Student: The target is a head decoration protein from Bacillales: MAESLIQTNSVTFDNLIAGHSEIVTDGITLKAGQAYLKGSVIGLTTATPKGSLVDSTKSDGTQTPYGILTEDVDATTADAPGVVYVRGEFNESKLIFGGTDTIATHKKSLRNAGIITRKTKKA

The starting binder is a nanobody, numbered sequentially along its chain: EVQLVESGGGLVQPGGSLRLSCAASGGNIRLYGLGWFRQAPGKEREFVAAIGWLRGRTAYADSVKGRFTISADNSKNTAYLQMNSLKPEDTAVYYCAKIFDGEADDWGQGTLVTVSS

Modelled complex:
């Protein structure tokens, strides 16, 4: 009961979520070495699954999106727990990618993962 | 990119204290951390302490735990290293660096700390 109320509140305030589709989340470990902001597109390493910003230049598994980070997490000095959306519809202008990647780099792979991205009109 | 400027180095007697400063500019400060590293003559540069700008999480090398304290003032974009109970083996050039994606880069020019009688 309480979890549905929290999910409802998180969908409306920051313009990250762009649709009404069922939202599914997953808990992950974010890899030490930086902070991660809400809206970061996260890939997981394949050896020991840890999340970091998706970066198409990598070959450790983080070149492929896994989910979108739900809130800021500071993993600068140690691994830290985080929660990612793994299904839903999201405002592509609010997504954060690693390296020089853009939404164009990852739109298809996000769609294949069940993550729909949409442009929204700006004021 | 990120520009880092250290200050506060000097000569101090064993058992003394010194406070180093690292002023940061540039980059998205919320994403990176700031680390202090040191290099003694003839040795490789080694990690001393780090702090994340976003939440202020810290880490320390075992050799300095309990003696050194890292802190940050986000209003001044400045991190500090308070060094207490200094020993001769703490003598080194101290560098600050940006920590991002598990890498240290954008190094400052360094500030010399000498601990001797």

How does it sit?

Tutor: All structures and outcomes here are computed rather than measured, with each change judged by how a structure prediction rates the interface. The binder mainly meets target loops. In CDR1, Arg30 and Leu31 rest on target Leu37, and Arg30 pairs with target Asp72. CDR2 gathers around target Asp74, while CDR3 lies along target Gly33 and Gln34. Each design is compared with the parent, the best one so far.

Student: What happens with G56D and I99G? Binder Gly56 grazes target Asp74, and binder Ile99 grazes target Gly33 and Thr76.

Tutor: The pair is strongly disfavored by the calculation, and no reliable pose emerges. Aspartate may be repelled by Asp74, or glycine may loosen CDR3; the effects can't be separated.

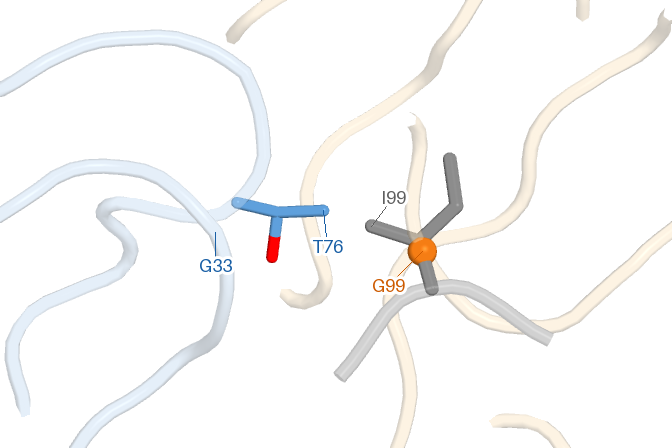
I99G laid onto the parent's pose by target Gly33 and Thr76, with the old side chain gray, the new one orange and target residues blue. Throughout, dashed lines are the polar contacts of just the one model drawn; the discussion ignores those that don't recur across predictions.

Student: What about L31F with R57K? Binder Leu31 touches target Leu37 and shares a backbone hydrogen bond with target Ala35. Binder Arg57 hydrogen-bonds to the backbone of target Asp74.

Tutor: This design underperforms badly in silico and has no dependable placement. The ring may fit poorly, or lysine may fail to reproduce arginine's bond.

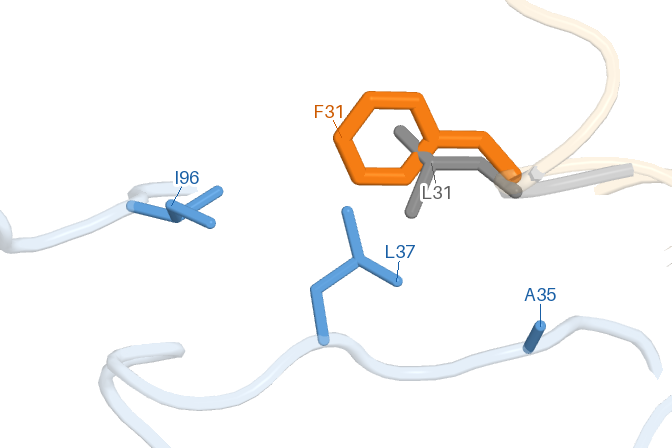
L31F with target Ala35, Leu37 and Ile96.

Student: And F100Y? Binder Phe100 lies against target Gln34.

Tutor: The prediction is essentially unchanged, so the parent stays. Tyrosine keeps that contact, and its hydroxyl apparently adds little.

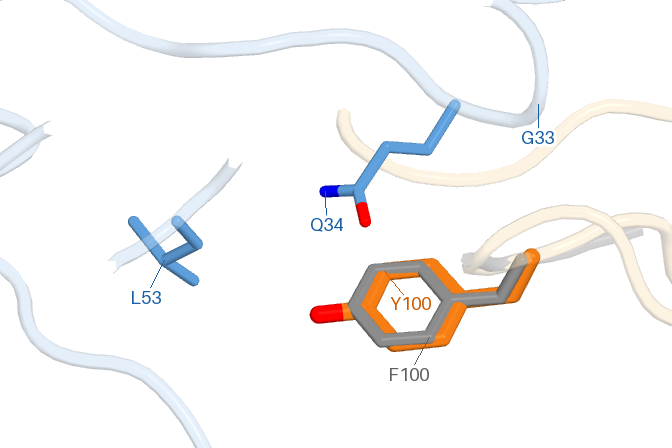
F100Y with target Gly33, Gln34 and Leu53.

Student: How do L54T and R55K fare? Binder Leu54 contacts target Ala35 and Asp74. Binder Arg55 leans on Asp74 and hydrogen-bonds to it through its own backbone.

Tutor: They are expected to reduce affinity sharply, and the pose becomes uncertain. Threonine offers less nonpolar surface, and lysine lacks arginine's flat guanidinium group. Either could weaken the packing around Asp74.

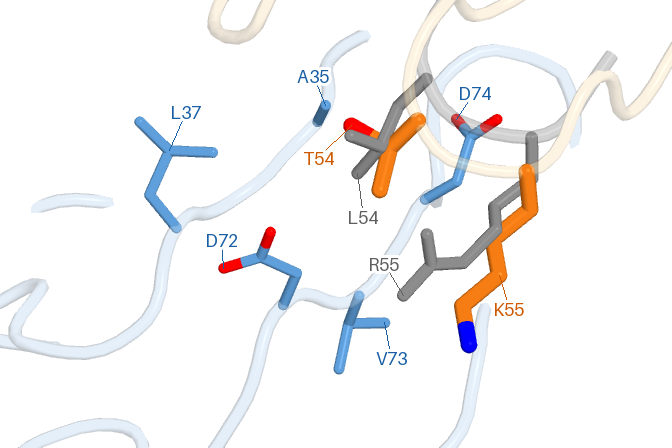
L54T and R55K with target Ala35, Leu37, Asp72, Val73 and Asp74.

Student: What does G33S do? The binder's own Gly33 just brushes target Thr76.

Tutor: The calculation disfavors it heavily and finds no convincing pose. There may be no room for even a small side chain, or the backbone may need a shape that glycine adopts more easily.

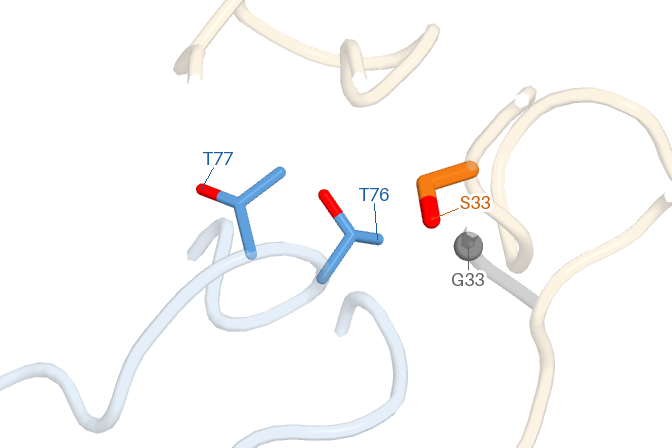
Binder G33S with target Thr76 and Thr77.

Student: Take F100V with D101N. Binder Phe100 meets target Gln34, while binder Asp101 has a backbone hydrogen bond with target Gly33 and a salt bridge with target Lys58.

Tutor: In silico, this falls far below the parent, without a settled pose. A ring and a charge disappear together, so either loss could be responsible.

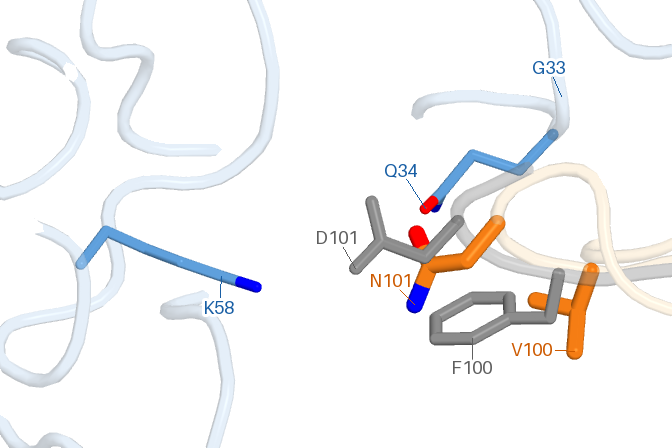
F100V and D101N with target Gly33, Gln34 and Lys58.

Student: What about L34I with F100Y? Binder Leu34 has no stable target contact, and Phe100 again starts against target Gln34.

Tutor: This design outperforms the parent in silico, and both changes carry forward. Tyr100 keeps the contact, while Ile34 makes no lasting one. Since F100Y alone was neutral, the gain probably comes from L34I or the combination. The contacts don't explain it, though isoleucine might alter the packing beneath the loops.

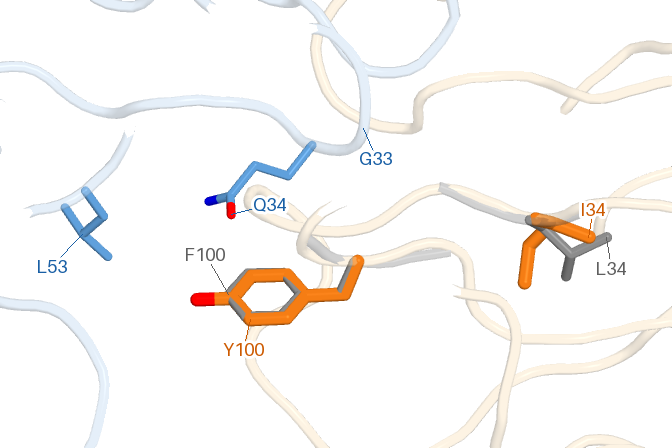
F100Y and L34I, with target Gly33, Gln34 and Leu53.

Student: And N28F with R57W? Binder Asn28 skims target Leu37, and binder Arg57 rests against target Asp74 in this parent.

Tutor: A large drop in affinity is expected, and no trustworthy pose remains. Either ring could be too bulky, and tryptophan also removes a positive charge beside an acidic residue.

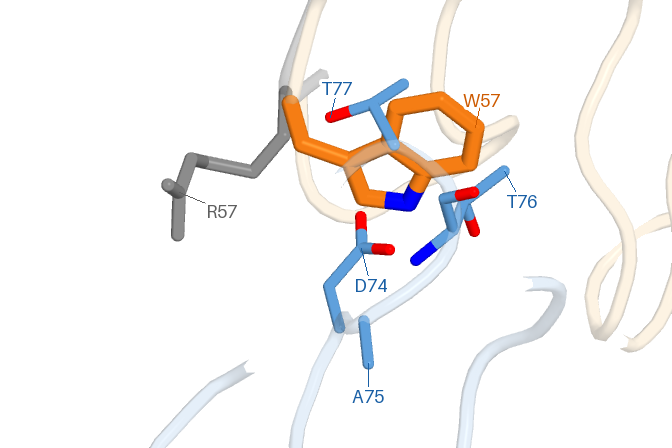
R57W laid onto the parent's pose by target Asp74, Ala75, Thr76 and Thr77.

Student: What comes of W53F? Binder Trp53 has no consistent contact with the target.

Tutor: It is favored by the calculation and joins L34I and F100Y in the parent. Phe53 has no consistent contact either, so the reason is unclear. Perhaps a smaller ring helps CDR2 position its contacting residues.

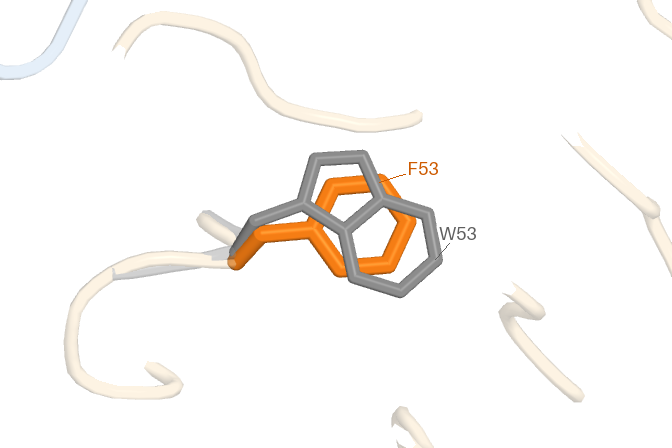
W53F, with no target residue close enough to be drawn.

Student: How about L31R? Binder Leu31 still lies on target Leu37 and bonds to the backbone of target Ala35.

Tutor: It performs about like the parent in silico and isn't kept. Arg31 preserves both contacts, and binder Asp101 gains a hydrogen bond to target Gln34. Arginine's hydrocarbon stem can probably stand in for leucine, and the backbone bond needs no particular side chain.

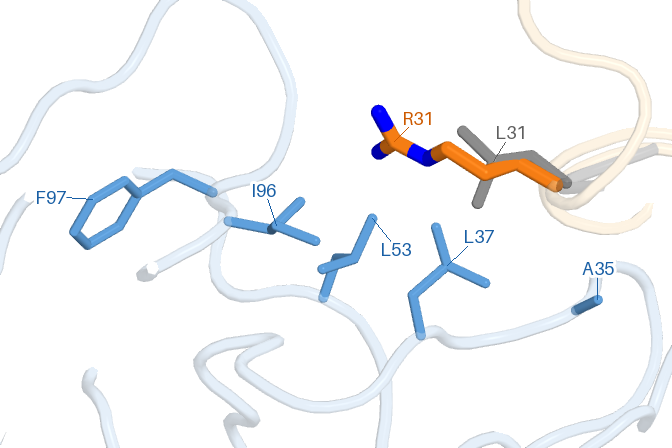
L31R with target Ala35, Leu37, Leu53, Ile96 and Phe97.

Student: And N28D, where the binder's asparagine only grazes target Leu37?

Tutor: The calculation has no clear preference, so the parent stays. Asp28 makes no regular target contact, and binder Arg30 loses its salt bridge with target Asp72. That bridge seems dispensable, at least in this design.

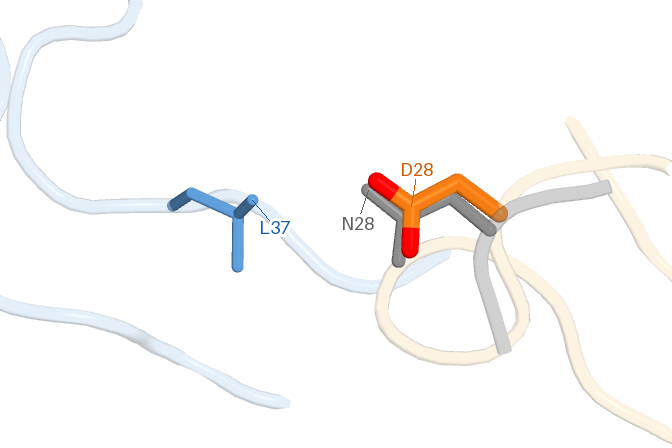
N28D with target Leu37.

Student: What does D101N do alone? Binder Asp101 pairs with target Lys58 and bonds to the backbone of target Gly33.

Tutor: Expected affinity hardly moves, and Asp101 is retained. Asparagine gives up the salt bridge but keeps the backbone bond, suggesting the charge matters little. That points toward F100V in the earlier pair, although the parent was different then.

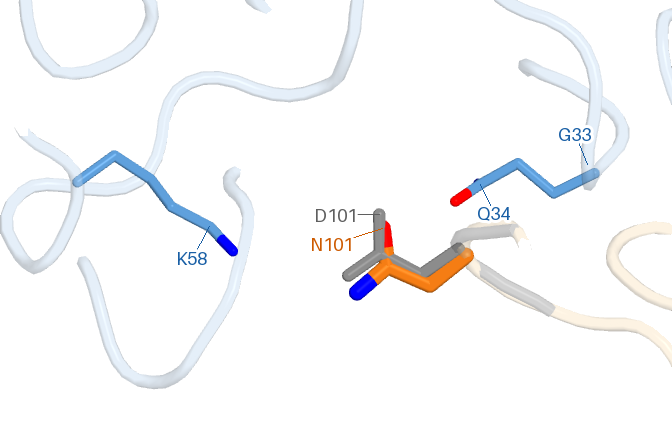
D101N with target Gly33, Gln34 and Lys58.

Student: Consider R57S with Y100Q. Binder Arg57 touches target Asp74 and bonds to its backbone, and binder Tyr100 lies on target Gln34.

Tutor: Together they underperform in silico. Ser57 hydrogen-bonds to target Asp74 and Thr77, and binder Gly56 adds a backbone bond to Asp74. But Gln100 only brushes target Gly33 and Gln34, binder Ile99 loses its packing on that glycine, and the bridge from Asp101 to target Lys58 goes. The new bonds may not make up for a looser CDR3, though neither change is isolated.

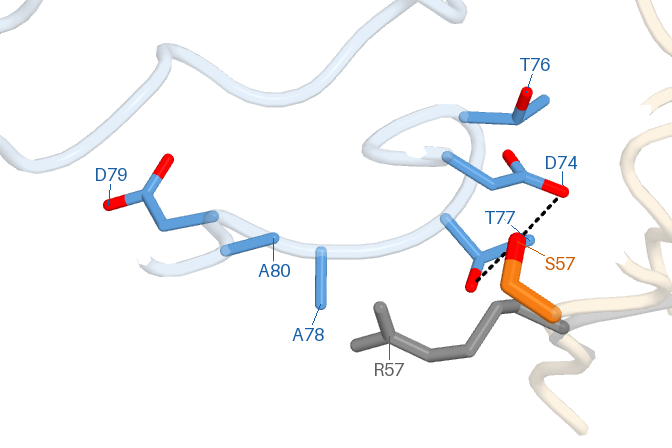
R57S with target Asp74, Thr76, Thr77, Ala78, Asp79 and Ala80.

Student: What about R30T? Binder Arg30 lies against target Leu37 and pairs with target Asp72.

Tutor: That is expected to reduce affinity greatly. Thr30 makes only glancing contact with target Ala35 and Leu37, and binder Ile99 no longer presses on target Thr76. N28D lost the salt bridge at no clear cost, so arginine's reach and packing probably matter more than the bridge alone.

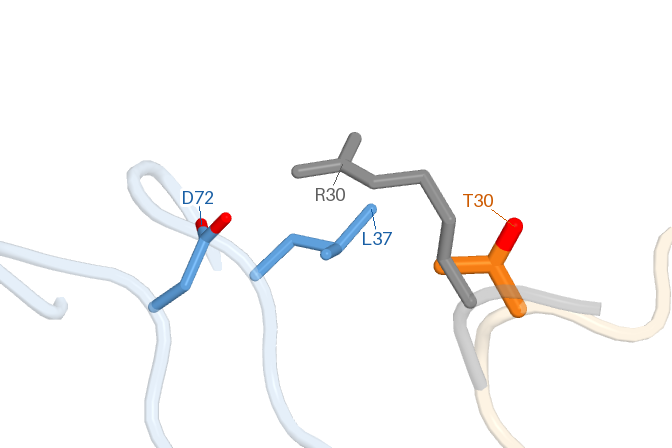
R30T with target Leu37 and Asp72.

Student: And R30P with R55Y? Binder Arg30 starts with those same contacts, while binder Arg55 rests on target Asp74 and bonds to it through its backbone.

Tutor: The calculation disfavors the pair, though less severely than R30T. Pro30 merely grazes target Ala35. Tyr55 keeps the backbone bond and lies against target Asp72 and Asp74. Its ring may partly replace lost contact, but tyrosine can't be credited without a design carrying it alone.

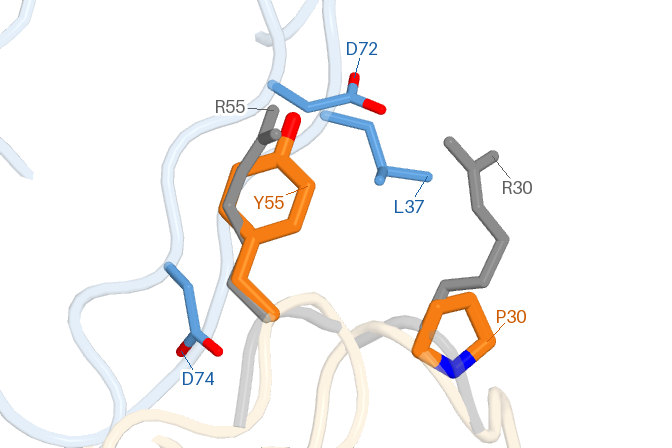
R55Y and R30P with target Leu37, Asp72 and Asp74.

Student: What happens with G52R? Binder Gly52 lightly touches target Asp74, Thr76 and Thr77.

Tutor: It underperforms by a wide margin in silico, leaving no credible pose. A positive charge near Asp74 sounds attractive, but the long side chain probably has no room where the target approaches so closely.

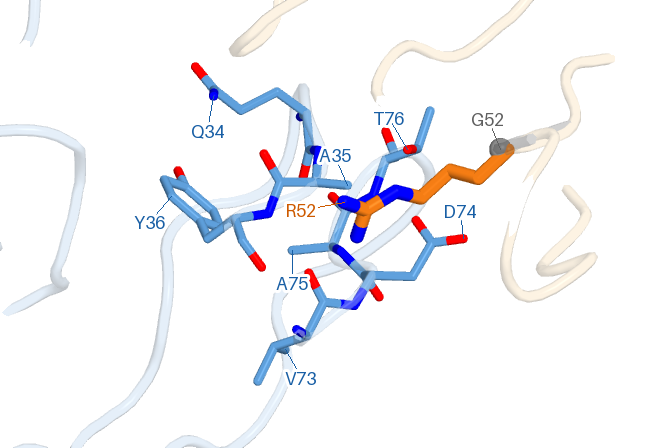
G52R laid onto the parent's pose among target Gln34, Ala35, Tyr36, Val73, Asp74, Ala75 and Thr76.

Student: Which design comes out best overall?

Tutor: The one carrying L34I, W53F and F100Y. It far outperforms the starting design in silico and has a confidently predicted interface. Its sequence is: EVQLVESGGGLVQPGGSLRLSCAASGGNIRLYGIGWFRQAPGKEREFVAAIGFLRGRTAYADSVKGRFTISADNSKNTAYLQMNSLKPEDTAVYYCAKIYDGEADDWGQGTLVTVSS

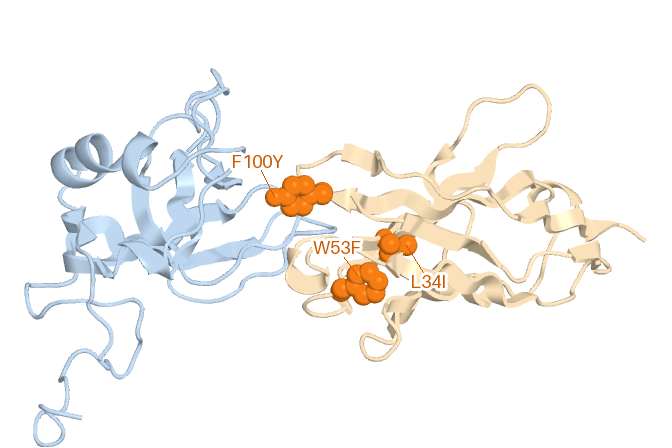
The whole final complex, with the target pale blue, the binder pale orange and side chains that differ from the start as orange spheres.

Student: So what does this target want from a binder?

Tutor: The predictions favor close packing and backbone hydrogen bonds along two target stretches, Gly33 to Leu37 and Asp72 to Thr77. At target Leu37, they favor the binder's long Arg30, with leucine or arginine at binder position 31 bonding to target Ala35 through its backbone. Around target Asp74, the best design keeps binder Leu54, Arg55 and Arg57, though these were only changed in pairs, and binder Ala59 meets target Thr77.

In CDR3, the predictions favor Ile99 against target Gly33 and Thr76, an aromatic residue at 100 against target Gln34, and backbone bonds from 101 and 102 to target Gly33. The salt bridges to target Asp72 and Lys58 each appear dispensable. Away from direct contact, the calculation prefers phenylalanine at binder position 53 and, alongside Tyr100, isoleucine at 34. It argues against shortening Arg30, replacing the ring at 100 with valine or glutamine (both seen only in pairs), and adding side chains at the binder's Gly33 or Gly52.